Side-chain chemistry of a minibinder against an ImmA/IrrE family metallo-endopeptidase

The site considered here, on an ImmA/IrrE family metallo-endopeptidase from Enterobacterales, poses a problem of mixed chemistry. A binder must cover helices rich in nonpolar residues while accommodating the charged side chains and exposed backbone around them. Every structure and outcome below is a computational prediction, not a laboratory measurement.

Target sequence: MTIAKRELGHRVSPLSNDMIKSYAQRLRDVLQISNHTYLRLDVLLEGLMASESIDLEIVEDHELPKRYAVTYPDKNKIVLQQSVYDALCSGENHARFTVAHEIGHLIMHRNQGAYARSKSNGGHKIYEDSEWQADVFASHFLIDARLVSPAMNAEDISITFGVSLQAAETWMRKNVKR

Starting binder, 67 residues: RRRRLADALEAGDFYVLFRLLRSARRRRRRGGSGASRRRREREEERLKEIFRRALDLAREIVDEARR

The two are predicted to dock like this:
């Protein structure tokens, strides 16, 4: 069960599952963490703040109603509910996924304002959806396919990479071929 | 002989590494030697550069794919 149900996101230029997988793996490589199964996203945020790469604002939960977090990619800014930040520091999987999702926005969704203002009466395709793209990024950032052995089932992946069982099941359905 | 910081850097364990640097920063405020302080400051700045470069490079890769 995911922690939050997300509304459809903004329309952004399209990215496929495989492209997003490669971006997530590349970020792990550049951060020099590709050999780690369990990522400490609280430490990652602290490093991004200390390097002045992001502005992290933690607000009371009521100041950010209906959302656990928001990212403004063009401002290098992430806003988190206090409860999400506390859960992240405690290692809770839902908060770890939420933060990975927001990092996806930082990487993939800057300079998308013109595309987002494109009006469409028919909506947009899933691969043009900013929230879908960020969810796909989060799953590939937390679950590195290069570290998954063929013997792992969904429970093994959930425990090994620190994701919910549902997230592990979804990842397997999309990424393990017959 | 090998410093804990250097060992963590070789292993690519950035979160152990960053916590070690923050702990050393607290001791630095209590007045360590100038040479030791400057070494830790250089190492801390190098780690910060990893974070800056990581975000910039990942964004460039995505931007190129969309061009």
């Amino acid at each position: 069960m995911t922690i939050a149900k997300r509304e459809l996101g903004h329309r952004v230029s399209p990215l496929s599952n495989d492209m997003i997988k490669s971006y997530a793996q590349r970020l792990r490589d550049v951060l020099q963490i590709s050999n780690h199964t369990y990522l400490r996203l609280d430490v990652l945020l602290e490093g991004l703040m200390a390097s002045e790469s992001i502005d992290l604002e933690i607000v009371e939960d009521h100041e950010l109603p209906k959302r656990y977090a928001v990212t403004y990619p063009d401002k290098n800014k992430i806003v988190l509910q206090q409860s999400v930040y506390d859960a992240l520091c405690s290692g809770e999987n839902h908060a770890r996924f939420t933060v990975a999702h927001e990092i996806g926005h930082l990487i993939m969704h800057r300079n998308q304002g013109a595309y987002a203002r494109s009006k469409s009466n028919g909506g947009h395709k899933i691969y043009e959806d900013s929230e879908w793209q960020a969810d796909v990024f989060a799953s590939h950032f937390l679950i590195d396919a290069r570290l998954v052995s063929p013997a792992m089932n969904a429970e093994d992946i959930s425990i090994t990479f620190g994701v919910s069982l549902q997230a592990a099941e979804t990842w397997m359905r999309k990424n393990v071929k017959r | 002989r090998r410093r804990r910081l250097a060992d963590a850097l070789e292993a690519g364990d950035f979160y152990v590494l960053f916590r070690l640097l923050r702990s050393a920063r607290r001791r630095r405020r209590r007045g360590g030697s100038g040479a030791s302080r400057r070494r830790r400051e250089r190492e801390e700045e190098r780690l910060k550069e990893i974070f800056r470069r990581a975000l910039d490079l990942a964004r460039e890769i995505v931007d190129e794919a969309r061009r």

The binder meets the target mainly through its second and third helices. Each mutant is made from the running best, initially the starting design, and compared with it.

1. Glutamine is put in place of Arg52, a third-helix residue that hydrogen bonds to the backbone of target Ser51. The predicted effect on binding is neutral, and the mutation is not kept. Gln52 preserves that bond, lies against target Ser53 and bonds to it through its own backbone. A neutral hydrogen-bond donor apparently serves about as well here as a charged one.

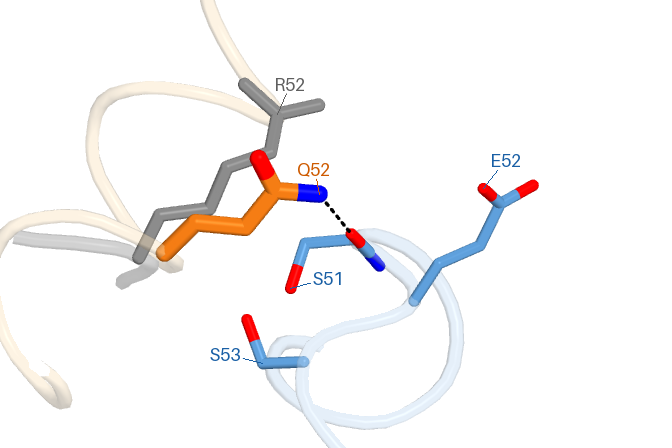
Glutamine in place of binder Arg52 near target Ser51, Glu52 and Ser53, with the old side chain gray, the new one orange and target residues blue. Throughout, dashed lines are the polar contacts of just the one model drawn; only those that persist from model to model count as bonds in the text.

2. The mutant has phenylalanine in place of Leu9, which sits in the first helix without lasting contact with the target. Binding is expected to become neither stronger nor weaker, so leucine stays. Phe9 also makes no persistent contact, and its larger ring presumably has nothing on the target to cover.

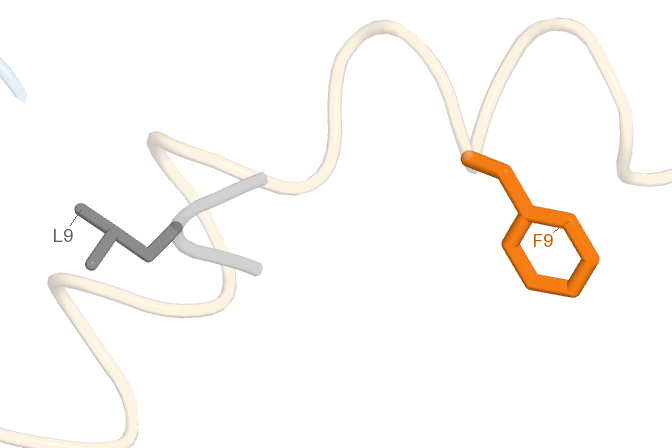
Phenylalanine in place of binder Leu9, with the old binder superposed on the new pose and no target residue near enough to draw.

3. Isoleucine is introduced in place of Tyr15, which rests on target Arg40 and Val43 from the second helix. The target is predicted to find this mutant an essentially unchanged partner, and tyrosine is retained. Ile15 touches Val43 but not Arg40. In this pose, nonpolar contact with the valine seems to be enough.

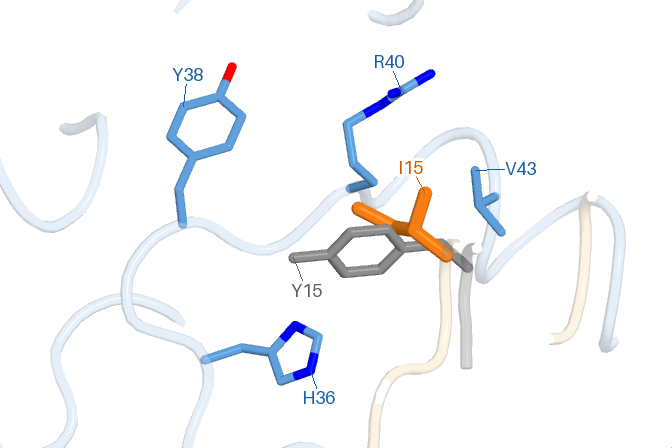
Isoleucine in place of binder Tyr15, with target His36, Tyr38, Arg40 and Val43.

4. Lysine is put in place of Ala54, a third-helix residue lying against target Val30 and Leu31. The mutation pushes predicted binding upward, and the mutant becomes the running best. Lys54 keeps both contacts and hydrogen bonds to the Val30 backbone. Elsewhere, the backbones of binder Ala11 and Phe14 gain bonds to target Gln32 and Leu31, respectively, although binder Phe51 leaves Leu31. Lysine probably suits this spot because its methylenes can cover nonpolar surface while its amine reaches a backbone carbonyl.

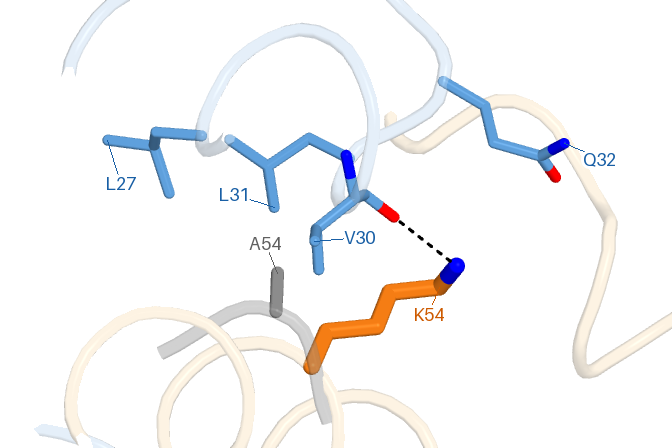
Lysine in place of binder Ala54, with target Leu27, Val30, Leu31 and Gln32.

5. The mutant carries arginine in place of Lys48, which touches target Ser51 and Glu52 from the third helix and forms a salt bridge with the glutamate. Its computed affinity comes out behind that of the running best, so lysine stays. Arg48 reproduces those interactions, but binder Arg52 loses its own bridge to Glu52, and binder Leu55 leaves target Ser53. The bulkier guanidinium may disturb its neighbours despite carrying the same charge.

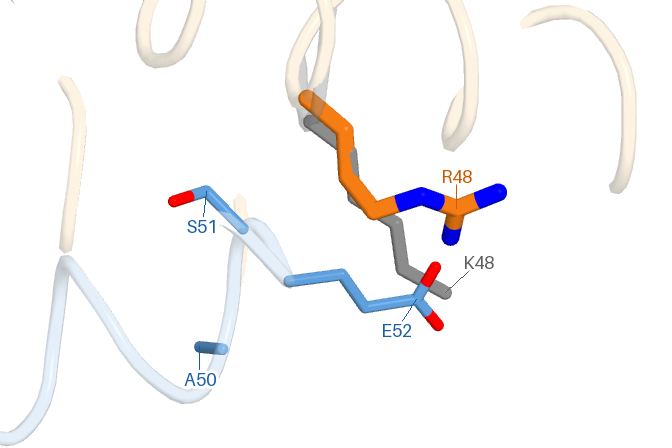
Arginine in place of binder Lys48, with target Ala50, Ser51 and Glu52.

6. Glutamine is put in place of Ala11, a first-helix residue whose backbone hydrogen bonds to target Gln32. In predicted binding, the mutant and the running best tie, and alanine is kept. Gln11 makes the same bond and adds nothing, consistent with an interaction that depends on the main chain alone.

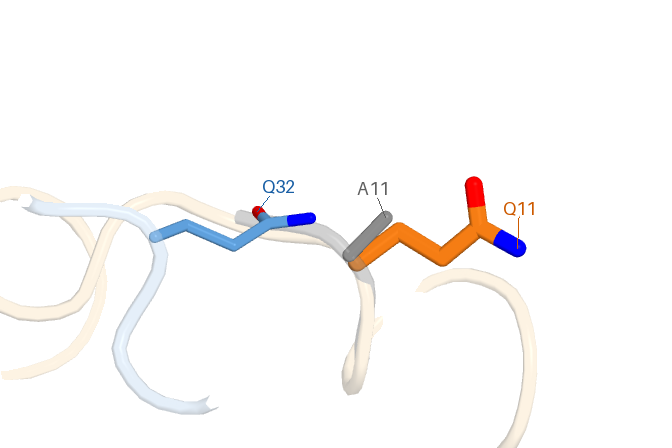
Glutamine in place of binder Ala11, with target Gln32.

7. Arginine is introduced in place of Asp56, a third-helix residue with no sustained target contact. The modelled effect on binding is neutral, and the running best stands. Arg56 does not engage the target either, which probably explains why even a charge reversal is tolerated.

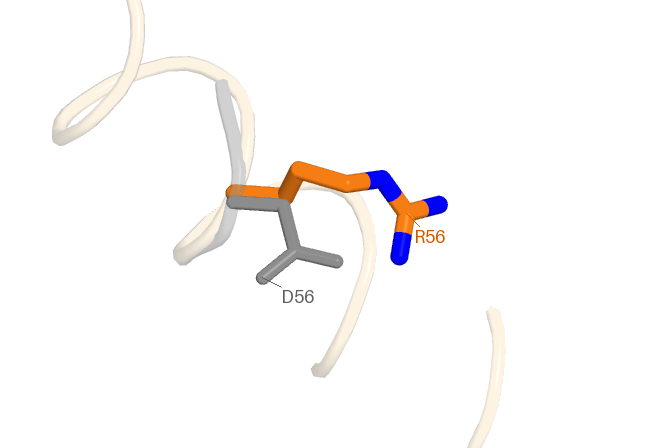
Arginine in place of binder Asp56, with no target residue close enough to draw.

8. The mutant has tyrosine in place of Asp63, which lies against target Arg110 near the end of the third helix and forms a salt bridge with it. The predicted effect is that binding gets weaker, so aspartate remains. Tyr63 finds no stable partner, and the binder also loses the Ala11 bond to target Gln32 and the Leu55 contact with target Ser53. The simplest inference is that an uncharged ring cannot replace the carboxylate facing Arg110.

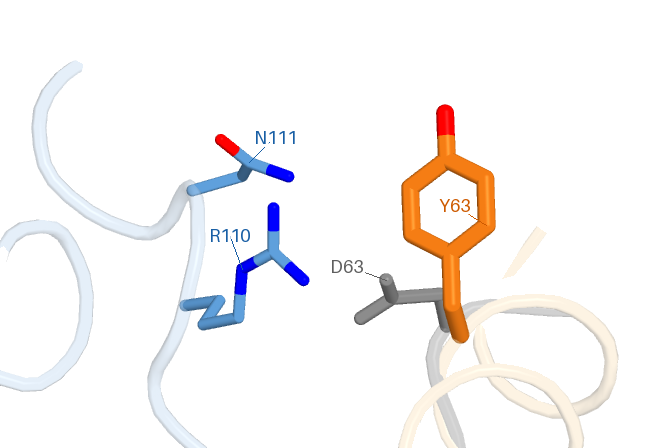
Tyrosine in place of binder Asp63, with target Arg110 and Asn111.

9. This mutant combines serine in place of Asp13 with glutamine in place of Arg59. Asp13, in a loop, hydrogen bonds to target His36. Arg59, in the third helix, bonds to target Asn76 and the backbones of Pro73 and Leu106, and lies against Ile107 and the like-charged Arg110. The target is predicted to find the mutant a tighter partner, and both mutations enter the running best. Binder Ser13 only grazes the target. Gln59 gives up Pro73, keeps the other contacts and hydrogen bonds to Arg110, while binder Val62 gains contact with Ile107. Relief of charge repulsion is a plausible reason, but neither mutation is tested alone.

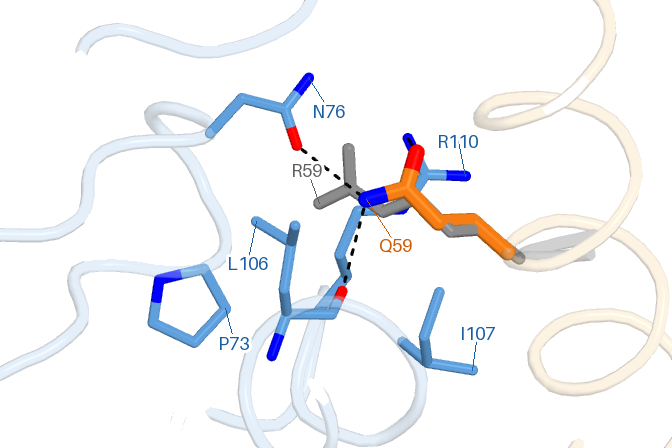
Glutamine in place of binder Arg59, with target Pro73, Asn76, Leu106, Ile107 and Arg110.

10. Tyrosine is put in place of Gln59, and glutamine in place of Glu60. Gln59 bonds to target Asn76, Arg110 and the Leu106 backbone and touches Ile107, whereas Glu60 only brushes Arg110. The pair pushes predicted binding sharply downward and is discarded. The complex can no longer be modelled with confidence, so new contacts cannot be assigned. A ring may fit poorly among the polar partners of Gln59, although the charge lost from Glu60 could also matter.

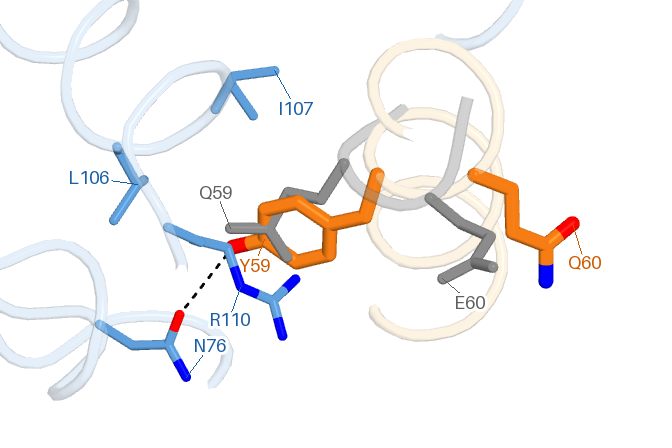
Tyrosine in place of binder Gln59 and glutamine in place of Glu60, with target Asn76, Leu106, Ile107 and Arg110.

11. The mutant has glutamine in place of Tyr15 and serine in place of Arg52. Tyr15 now covers target Ile33, His36, Arg40 and Val43 and bonds to the Arg40 backbone. Arg52 bonds to the backbone of target Ser51 and pairs with target Glu52. The mutant's computed affinity falls far behind that of the running best, and neither mutation is kept. No reliable binding pose emerges. Losing both aromatic surface and a long, charged donor may be responsible, but their shares cannot be separated.

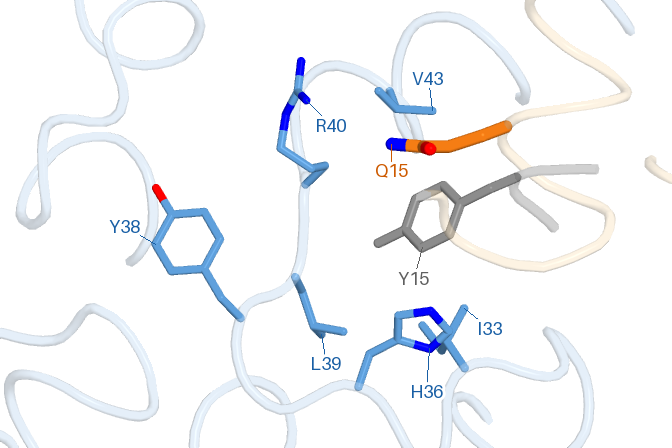
Glutamine in place of binder Tyr15, with target Ile33, His36, Tyr38, Leu39, Arg40 and Val43.

12. Isoleucine is put in place of Glu43, a third-helix residue without lasting target contact. In predicted binding, the advantage goes to the running best, which keeps its glutamate. Ile43 also stays clear of the target, so the contacts do not explain this result. An effect on the binder's own helix is possible.

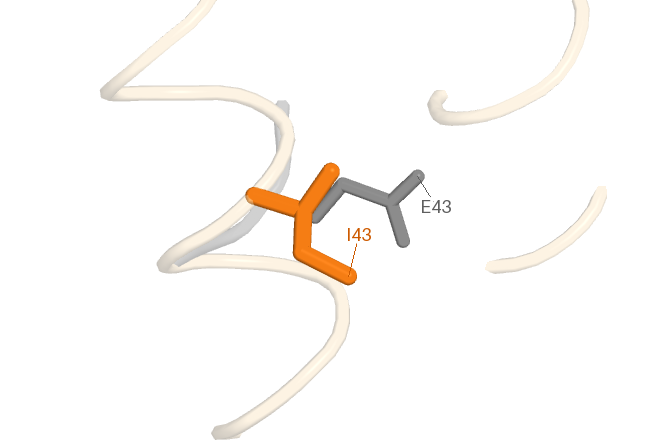
Isoleucine in place of binder Glu43, with no target residue within drawing range.

13. Asparagine is introduced in place of Val62, which sits against target Tyr23, Ile107 and Met108 late in the third helix. The predicted effect on binding is unfavorable, and valine is retained. Asn62 touches the same residues, so the difference probably lies in chemistry: an amide gives up water on entering this largely nonpolar patch and gains no hydrogen bond to the target in return.

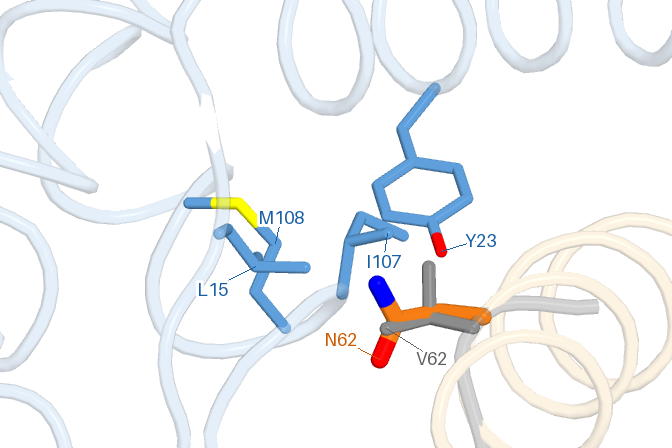
Asparagine in place of binder Val62, with target Leu15, Tyr23, Ile107 and Met108.

14. The mutant combines serine in place of Glu10 with arginine in place of Phe18. Glu10, in the first helix, just reaches target Gln32, while Phe18, in the second, lies across target Val43, Glu46 and Gly47. Binding is expected to get much weaker, and the pair is dropped. Neither new residue holds a target contact. Binder Phe14 shifts from target Leu31 and Gly47 to Ile33, losing its backbone bond to Leu31, to which binder Ser13 now bonds. Loss of the Phe18 ring is the likelier cause, though it is not isolated.

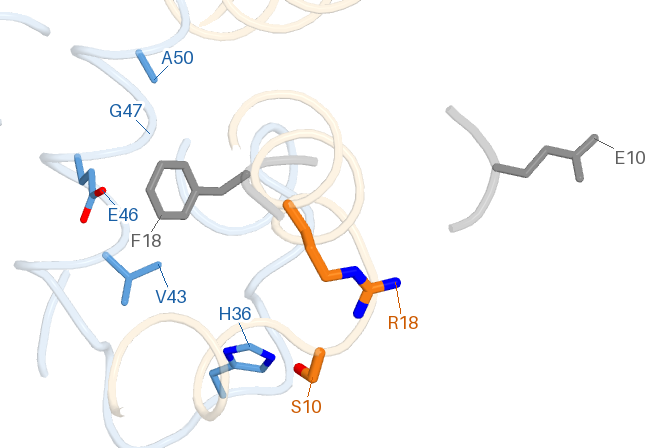
Arginine in place of binder Phe18 and serine in place of Glu10, with target His36, Val43, Glu46, Gly47 and Ala50.

15. Isoleucine is again put in place of Tyr15, which in the present running best spans target Ile33, His36, Arg40 and Val43 and bonds to the Arg40 backbone. The target is predicted to find this mutant a looser partner, so tyrosine stays. Ile15 merely skims His36, although the backbone of binder Ser13 gains a bond to target Gln32. The same mutation was neutral in the starting design, probably because tyrosine made fewer contacts there and isoleucine could still reach Val43.

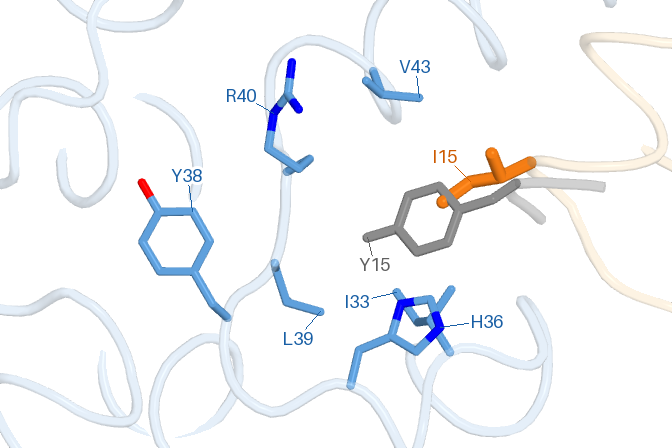
Isoleucine in place of binder Tyr15, with target Ile33, His36, Tyr38, Leu39, Arg40 and Val43.

16. Methionine is put in place of Phe51, a third-helix residue that by now rests only on target Ser51. The mutation pushes predicted binding strongly upward and is carried into the running best. Met51 touches target Gly47 as well as Ser51. Binder Tyr15 gains contact with target Leu44, and binder Phe18 with target Ala50, while binder Leu21 and Leu55 lose contact with target Ser51 and Leu106, respectively. A flexible, unbranched side chain may let the helices settle against the target better than a rigid ring does.

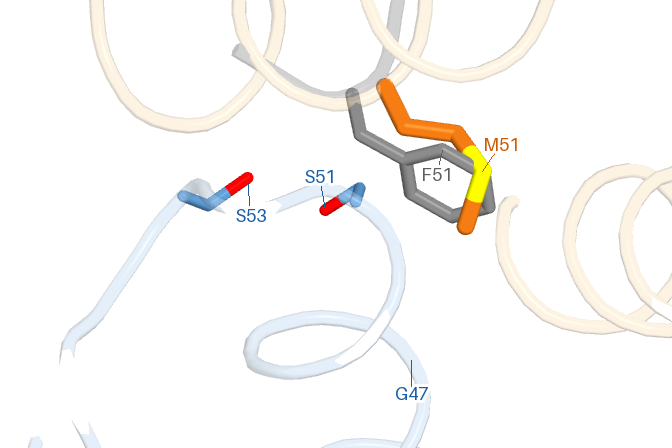
Methionine in place of binder Phe51, with target Gly47, Ser51 and Ser53.

17. The mutant has glycine in place of Ala58, a third-helix residue in marginal contact with target Leu27 and Ile107. Its computed affinity comes out even with that of the running best, and alanine is kept. Gly58 lightly touches the same residues and target Val30, suggesting that the methyl group contributes little.

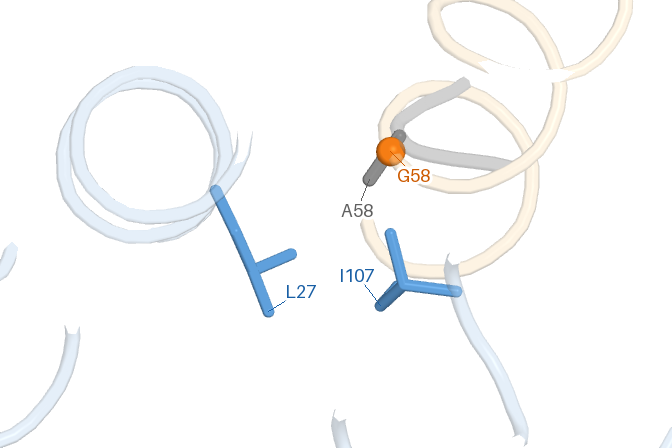
Glycine in place of binder Ala58, with target Leu27 and Ile107.

The best design overall is mutant 16, which has serine in place of Asp13, methionine in place of Phe51, lysine in place of Ala54 and glutamine in place of Arg59. Its interface is modelled with confidence, and its predicted binding is far better than that of the starting design.

Final binder: RRRRLADALEAGSFYVLFRLLRSARRRRRRGGSGASRRRREREEERLKEIMRRKLDLAQEIVDEARR

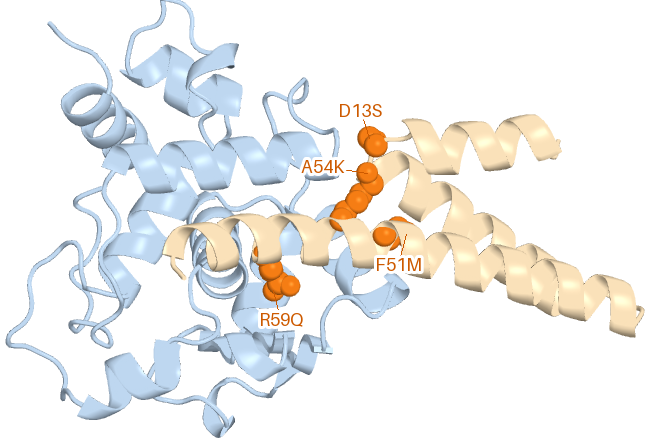
The final complex, with the target pale blue, the binder pale orange and side chains that differ from the start as orange spheres.

On the binder's second helix, the predictions favor aromatic coverage of the target surface from Leu31 to Ala50, supplied by Phe14, Tyr15 and Phe18, although Phe14 is never varied and Phe18 only in a pair. On the third helix, they favor flexible methionine at position 51 against target Gly47 and Ser51, lysine at 54 reaching the target Val30 backbone, and nonpolar valine at 62 against target Tyr23, Ile107 and Met108. Around target Arg110, they favor a carboxylate at binder position 63 and, less certainly, a neutral amide at 59. Binder Lys48 and Arg52 pair with target Glu52, and the untested binder Arg66 bonds to target Ser13 and the Met108 backbone.

The predictions argue against arginine at binder position 48, a polar amide at 62, tyrosine at 63, isoleucine at 43 and shortening Tyr15 once it is fully engaged. Paired mutations also counsel caution over a ring at 59 or a charge at 18, whereas the substitutions tried at 9, 11, 56 and 58 make little computed difference.